The target was the CarD family transcriptional regulator from Gehongia tenuis.

Target sequence: MLPVGSKIAYPMYGAGIVEGVEEKEILGERRLYYILRFSIDDLQVMVPVTNEQKVGLRCICGEEELEEVLRLLQEPWEPVSDNWTHRYRENFERMKSGVLLDVARVYKELCGLDHKKSLSTGDRKMMGTAQRILVSEIALVKNIPLEDAEKVLSDAV

Starting minibinder sequence: RKTEEEVFQELSPEQRRLIRPDPGSIEPPDPDVVLIRLIRNENPDGSDSYALKIFYNGRWYRAELN

A model of the two together, with the target as the first chain:
Amino acid sequence: MLPVGSKIAYPMYGAGIVEGVEEKEILGERRLYYILRFSIDDLQVMVPVTNEQKVGLRCICGEEELEEVLRLLQEPWEPVSDNWTHRYRENFERMKSGVLLDVARVYKELCGLDHKKSLSTGDRKMMGTAQRILVSEIALVKNIPLEDAEKVLSDAV
Amino acid sequence: RKTEEEVFQELSPEQRRLIRPDPGSIEPPDPDVVLIRLIRNENPDGSDSYALKIFYNGRWYRAELN
Repeated sequence: MLPVGSKIAYPMYGAGIVEGVEEKEILGERRLYYILRFSIDDLQVMVPVTNEQKVGLRCICGEEELEEVLRLLQEPWEPVSDNWTHRYRENFERMKSGVLLDVARVYKELCGLDHKKSLSTGDRKMMGTAQRILVSEIALVKNIPLEDAEKVLSDAV
Repeated sequence: RKTEEEVFQELSPEQRRLIRPDPGSIEPPDPDVVLIRLIRNENPDGSDSYALKIFYNGRWYRAELN
């Protein structure tokens, strides 16, 4: 069971903190819930403790993995497929995986496309989601304010 | 300051009556998870409007706060 104060990540929603573990009655059933806070989005999430693995909760990455992510973002941008539908589906699966390197690949790809031409509405929304996921985890891994994490990300890309 | 759950629990009967479905997620979360997000919008006159976006029992809802 994750202790209060644990720094965690939730696929699609980014990194947050366990604020509490509370018994709550929801839908007529009393269960024990993690109370999670994701500050970047003013979001509170309640996850049954028994569903921790099912929903894909993980501890935030270490400094070594974060350095790998930042290094990937700094690599030269490579051309992408013109097949928008296939690319969008692949990127969506990468986002759902909860793997930070995969989210970084999506973000890097979409930033490169945005530089060359206007993104579709779907791509721009996905780029924003990837940005918030990365910023939130950088902030918690480095223990810095969100504003500083935003700069770390923008400097790396 | 109040948590998003506390804001949700303190809704008036009128506010609760106005809660409406708000589908928007392509991939819904696990139906046993509850998500509550506070949304701020700036009105044309410069004031703020607030809403909650809520995922509960497998469905998204929206509750206007003012």

All structures and binding outcomes described here were predicted by computer, and none was measured.

## Variant 1: positions 35 and 37

Changing leucine 35 to phenylalanine and arginine 37 to aspartate, both in the binder's first strand, lowered predicted affinity sharply. Leu35 had nestled against target Tyr13, Leu43 and Val45, while binder Arg37 hydrogen-bonded to the backbone of target Asp41. The variant could not be placed reliably on the target. The ring may have been too bulky, or the aspartate repelled by target Asp41 and Asp42, but the edits were not separated.

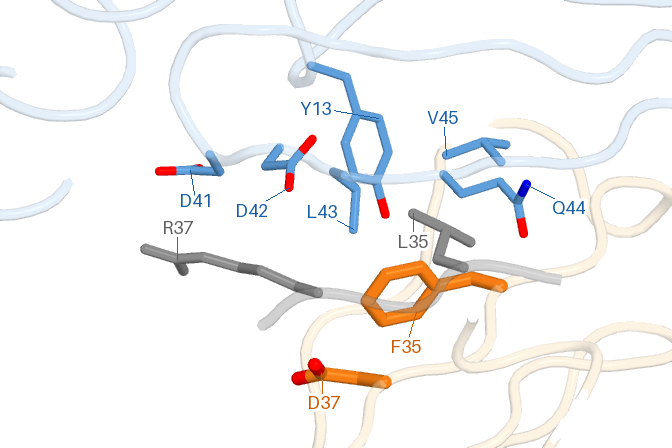
Leucine 35 to phenylalanine and arginine 37 to aspartate near target Tyr13 and Asp41 to Val45, with old side chains gray, new ones orange and target residues blue. These views use one predicted model apiece and draw its polar contacts as dashes; the discussion ignores those that don't recur across predictions.

## Variant 2: position 56

With tyrosine 56 changed to serine, the binder scored far below the running best, still the starting design. From the second strand, the tyrosine had covered target Ile26 and Leu27. No dependable binding arrangement emerged with serine, which was probably too small and polar to shield this hydrophobic pair.

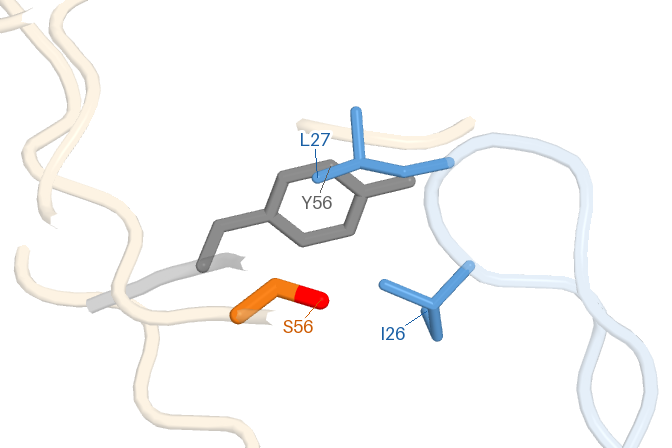
Tyrosine 56 to serine, with target Ile26 and Leu27.

## Variant 3: position 4

Predicted affinity rose when glutamate 4, in the binder's first helix, was changed to proline. The glutamate had formed a salt bridge with target Arg37 but also lay near the like-charged target Asp42. Proline rested against target Gln44, to which binder Thr3 gained a hydrogen bond. Relief of repulsion and a good fit for proline near the start of a helix may have outweighed the lost bridge. The edit was carried forward.

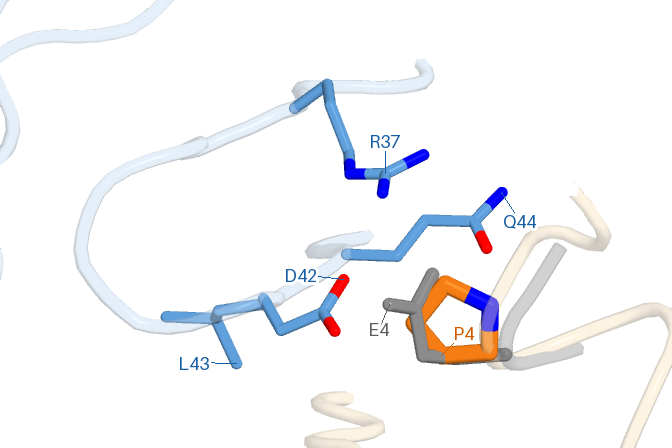
Glutamate 4 to proline, with target Arg37, Asp42, Leu43 and Gln44.

## Variant 4: positions 30 and 38

Aspartate 30 to methionine and leucine 38 to methionine together caused a large fall in predicted affinity. The loop residue Asp30 had touched target Val55 and paired with Lys54, and Leu38 had made a backbone hydrogen bond from the first strand to target Asp42. The binder shifted, leaving Met30 against target Tyr10 to Tyr13 and Met38 without a lasting partner, while the first helix lost its contacts with target Gln44. Either edit could have caused the displacement.

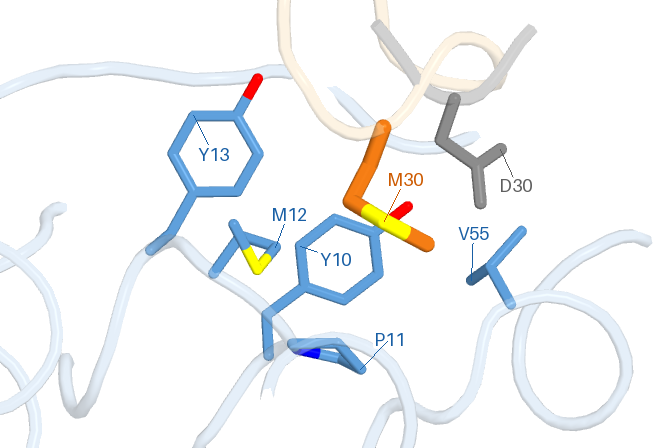
Aspartate 30 to methionine, with the old binder superposed on the new pose and target Tyr10 to Tyr13 and Val55 drawn.

## Variant 5: positions 24 and 41

The variant combining glycine 24 to aspartate with asparagine 41 to glutamate scored above the running best. Neither original residue had engaged the target consistently. Asp24, in a loop, now formed a salt bridge with target Lys125, whereas Glu41, in the first strand, still had no regular partner. The new charge pair was a plausible explanation, though neither edit was tested alone. Both were retained.

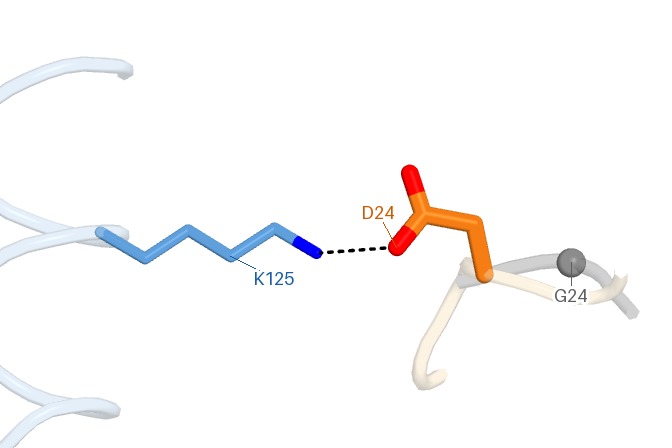
Glycine 24 to aspartate, with target Lys125.

## Variant 6: positions 30 and 35

Predicted affinity fell steeply with aspartate 30 to threonine and leucine 35 to tyrosine. No reliable complex was obtained. Threonine lacked the charge that had paired with target Lys54, and tyrosine brought a large ring to the site formed by target Tyr13, Leu43 and Val45. Both positions had figured in earlier large losses, but always alongside another edit, so the cause remained open.

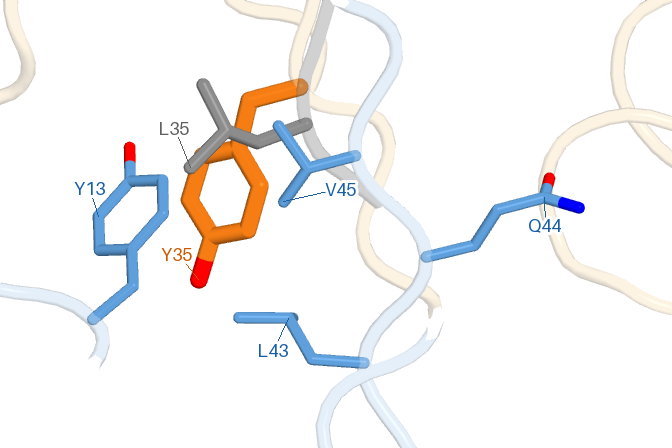
Leucine 35 to tyrosine, with target Tyr13, Leu43, Gln44 and Val45.

## Variant 7: positions 27 and 37

Glutamate 27 to proline with arginine 37 to lysine left predicted affinity essentially unchanged. In the binder's loop, Pro27 kept the packing against target Phe92 and Lys96 but lost the salt bridge to the latter. Lys37 likewise still touched target Asp41 without the bridge that arginine made in the running best. Neither bridge appeared essential, unless the edits offset each other. They were not kept.

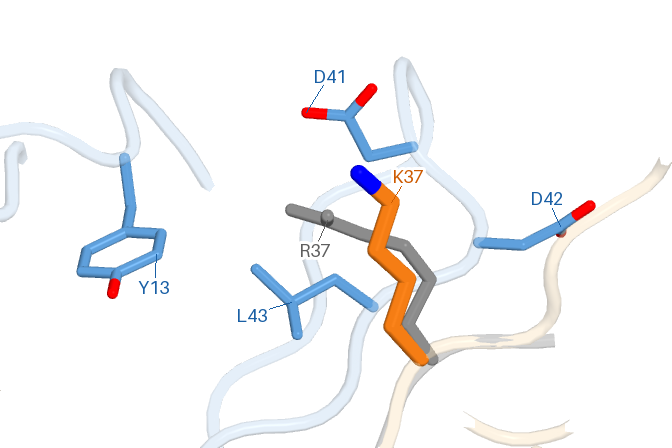
Arginine 37 to lysine, with target Tyr13, Asp41, Asp42 and Leu43.

## Variant 8: positions 29 and 36

Proline 29 to glutamate, together with isoleucine 36 to leucine, raised predicted affinity. Pro29 had lain against target Tyr13, whereas Glu29 took over the salt bridge to target Lys96 from binder Glu27. Elsewhere in this loop, binder Ile26 and Pro28 settled onto target Tyr13, Ile26 also reached target Met12, and Asp24 lost its bridge to target Lys125. Leu36 preserved the backbone hydrogen bond to target Gln44. The loop's repacking may have supplied the gain, but the responsible edit was not isolated. Both entered the running best.

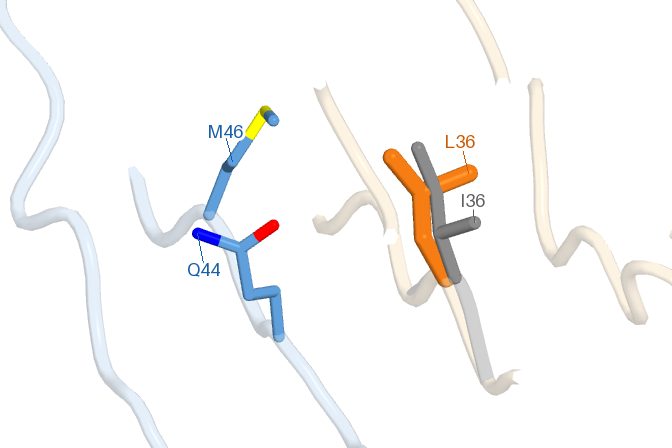
Isoleucine 36 to leucine, with target Gln44 and Met46.

## Variant 9: position 4

Changing proline 4 to leucine put the binder below the running best. Leucine still touched target Gln44, and some contacts appeared elsewhere. However, binder Pro28 left target Tyr13, Leu35 left target Leu43, and Leu38 lost its backbone bond to target Asp42. Proline may therefore have mattered for how it seated the helix and the binder's first strand.

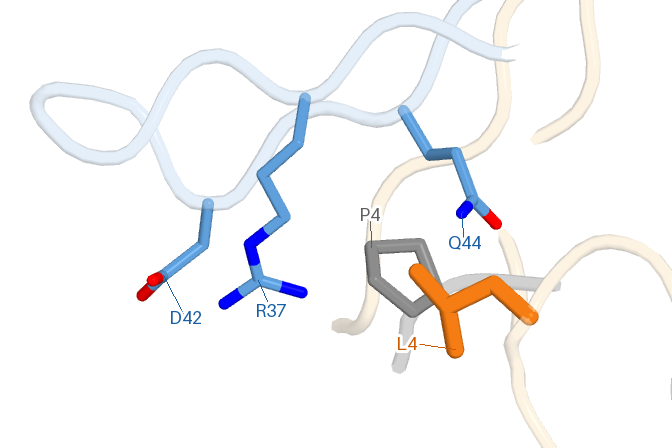
Proline 4 to leucine, with target Arg37, Asp42 and Gln44.

## Variant 10: position 4

Proline 4 to histidine also lowered predicted affinity. Histidine retained the contact with target Gln44 and added hydrogen bonds to target Asp42, yet binder Pro28, Leu35 and Leu38 suffered the same losses as with leucine. Richer local bonding apparently did not compensate for a poorer fit elsewhere.

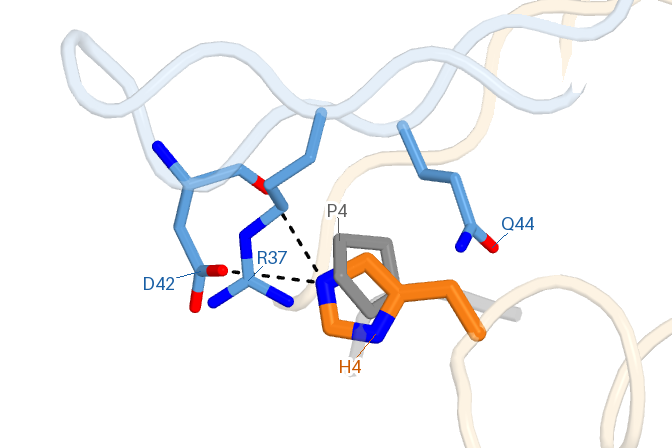
Proline 4 to histidine, with target Arg37, Asp42 and Gln44.

## Variant 11: position 28

Predicted affinity fell after proline 28 was changed to alanine. The proline ring had rested on target Tyr13, but alanine made no persistent contact. Binder Ile26 came away from target Met12 and Tyr13, and Glu29 abandoned target Lys96 for hydrogen bonds to Tyr10 and Tyr13. Proline probably both supplied a packing surface and held this loop in shape.

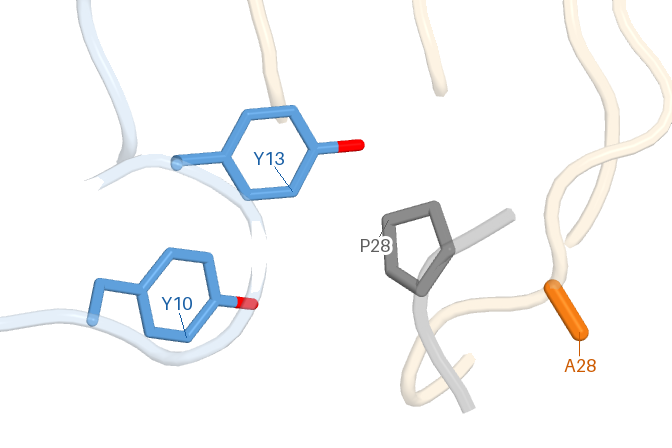
Proline 28 to alanine, with target Tyr10 and Tyr13.

## Variant 12: position 60

The binder carrying tryptophan 60 to asparagine scored below the running best. Trp60, in the third strand, had only grazed target Tyr13, and asparagine lost even that contact. Binder Ile26 also withdrew from target Met12 and Tyr13, suggesting that the large indole had supported the binding loop.

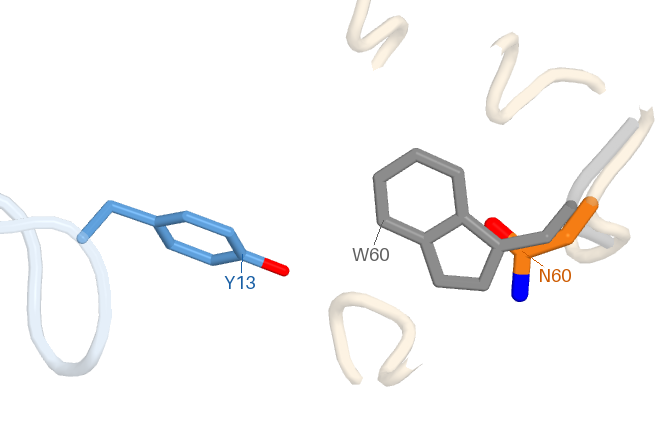
Tryptophan 60 to asparagine, with target Tyr13.

## Variant 13: position 5

Glutamate 5 to aspartate made no appreciable difference to predicted affinity. The shorter acid in the first helix preserved the salt bridge to target Lys24, the backbone hydrogen bond to Gln44 and the packing on Met46. It also avoided the like-charged target Glu22, with no evident benefit. The running best kept glutamate.

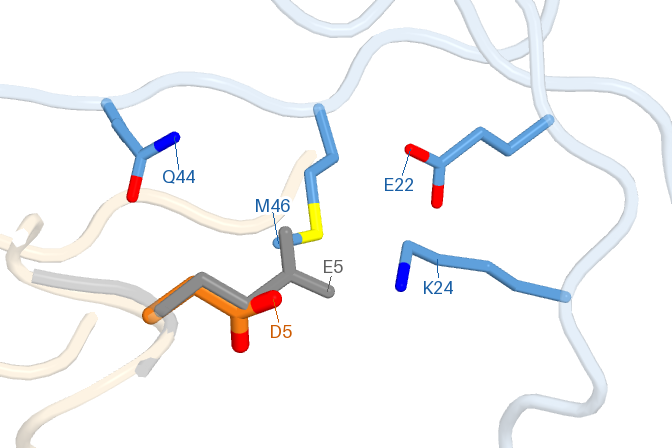
Glutamate 5 to aspartate, with target Glu22, Lys24, Gln44 and Met46.

## Variant 14: position 56

With tyrosine 56 changed to isoleucine, the variant scored level with the running best. Isoleucine covered target Ile26 and Leu27 as tyrosine had. Set against the serine result, this suggested that the site needed hydrophobic bulk but not an aromatic ring or hydroxyl. The edit was not adopted.

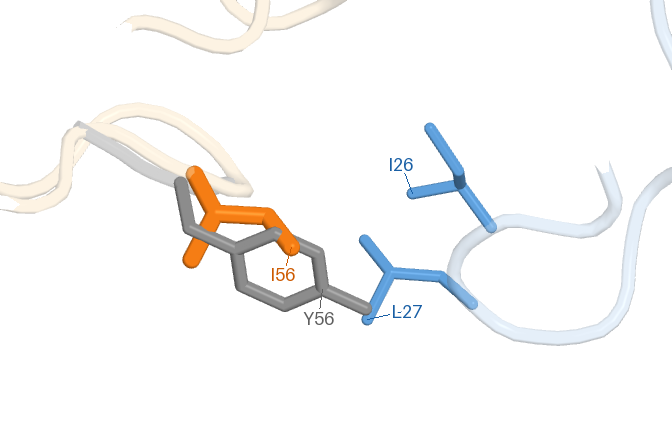
Tyrosine 56 to isoleucine, with target Ile26 and Leu27.

## Variant 15: position 32

Aspartate 32 to valine brought a large drop in predicted affinity. In the loop preceding the first strand, Asp32 had paired with target Arg31 and leaned on Pro48. Valine instead met target Asn51 and Val55 as the binder moved, and binder Pro4 lost target Gln44 while Glu5 lost target Met46. The missing charge or valine's branching close to the backbone could have been responsible.

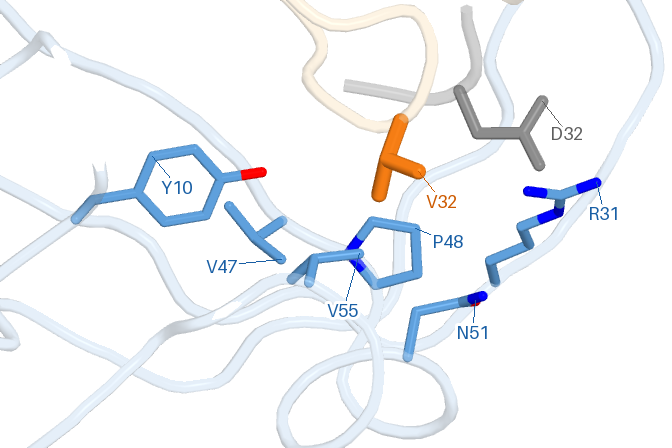
Aspartate 32 to valine, with target Tyr10, Arg31, Val47, Pro48, Asn51 and Val55.

## Variant 16: position 32

Predicted affinity held steady when aspartate 32 was changed to leucine. Leucine packed against target Arg31 and Pro48 and made a backbone hydrogen bond to Tyr33, although binder Val33 lost target Val47. The salt bridge was thus replaceable, and valine's shape became the likelier explanation for the previous loss. Aspartate stayed in the running best.

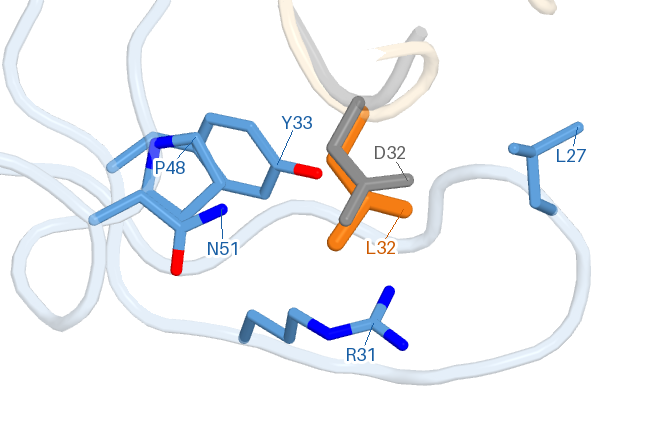
Aspartate 32 to leucine, with target Leu27, Arg31, Tyr33, Pro48 and Asn51.

## Variant 17: position 56

Tyrosine 56 to leucine scored about the same as the running best. Leucine kept the contact with target Leu27 but not with target Ile26, so partial hydrophobic cover appeared sufficient. Tyrosine was retained.

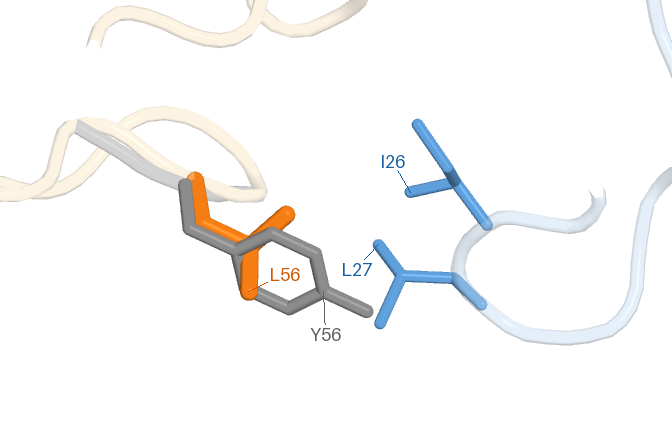
Tyrosine 56 to leucine, with target Ile26 and Leu27.

## Variant 18: position 26

Changing isoleucine 26 to phenylalanine in the binder's loop barely altered predicted affinity. Isoleucine had touched target Met12, Tyr13 and Thr129, whereas phenylalanine lay against Met12 and Phe92. Binder Asp24 also regained its bridge to target Lys125. The gains and losses seemed to balance, and the edit was not carried forward.

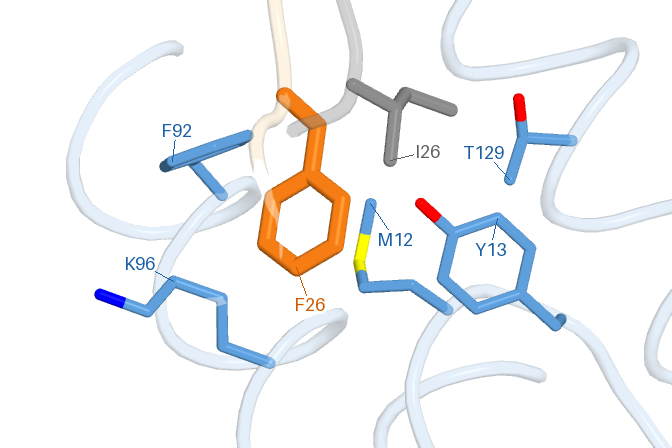
Isoleucine 26 to phenylalanine, with target Met12, Tyr13, Phe92, Lys96 and Thr129.

## The final design and the target's preferences

The best design overall was variant 8, which scored far above the start and had a confidently predicted interface. It carried glutamate 4 to proline, glycine 24 to aspartate, proline 29 to glutamate, isoleucine 36 to leucine and asparagine 41 to glutamate.

Final sequence: RKTPEEVFQELSPEQRRLIRPDPDSIEPEDPDVVLLRLIREENPDGSDSYALKIFYNGRWYRAELN

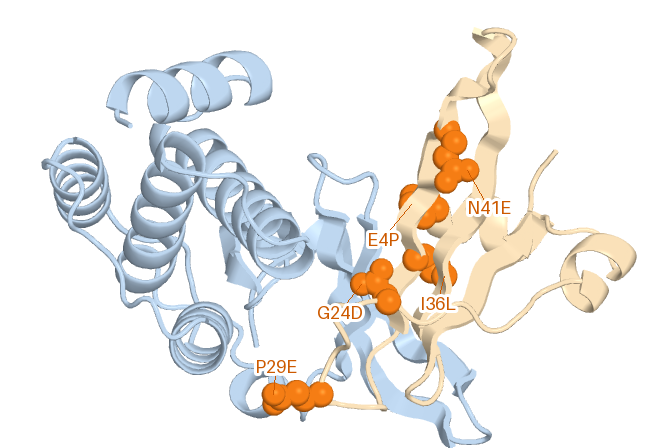
The final complex, with the target pale blue, the binder pale orange and side chains differing from the start as orange spheres.

The predictions favored a binder strand whose residues 34, 36 and 38 paired through the backbone with target Met46, Gln44 and Asp42, with Leu35 against target Tyr13, Leu43 and Val45. Proline was the best residue tried at binder position 4, and either acid at position 5 served target Lys24. The binder's loop did well with a large hydrophobic residue at 26, proline at 28 and apparent support from Trp60, while acids at 29 and 30 complemented target Lys96 and Lys54. Position 56 needed a sizeable hydrophobic side chain over target Leu27, and position 32 accepted aspartate or leucine.

The predictions argued most strongly against serine at binder position 56 and valine at 32, and also against leucine or histidine at 4, alanine at 28 and asparagine at 60. Aromatic residues at 35, loss of the acid at 30, aspartate at 37 and methionine at 38 also warranted caution, although each fared badly only in combination with another edit.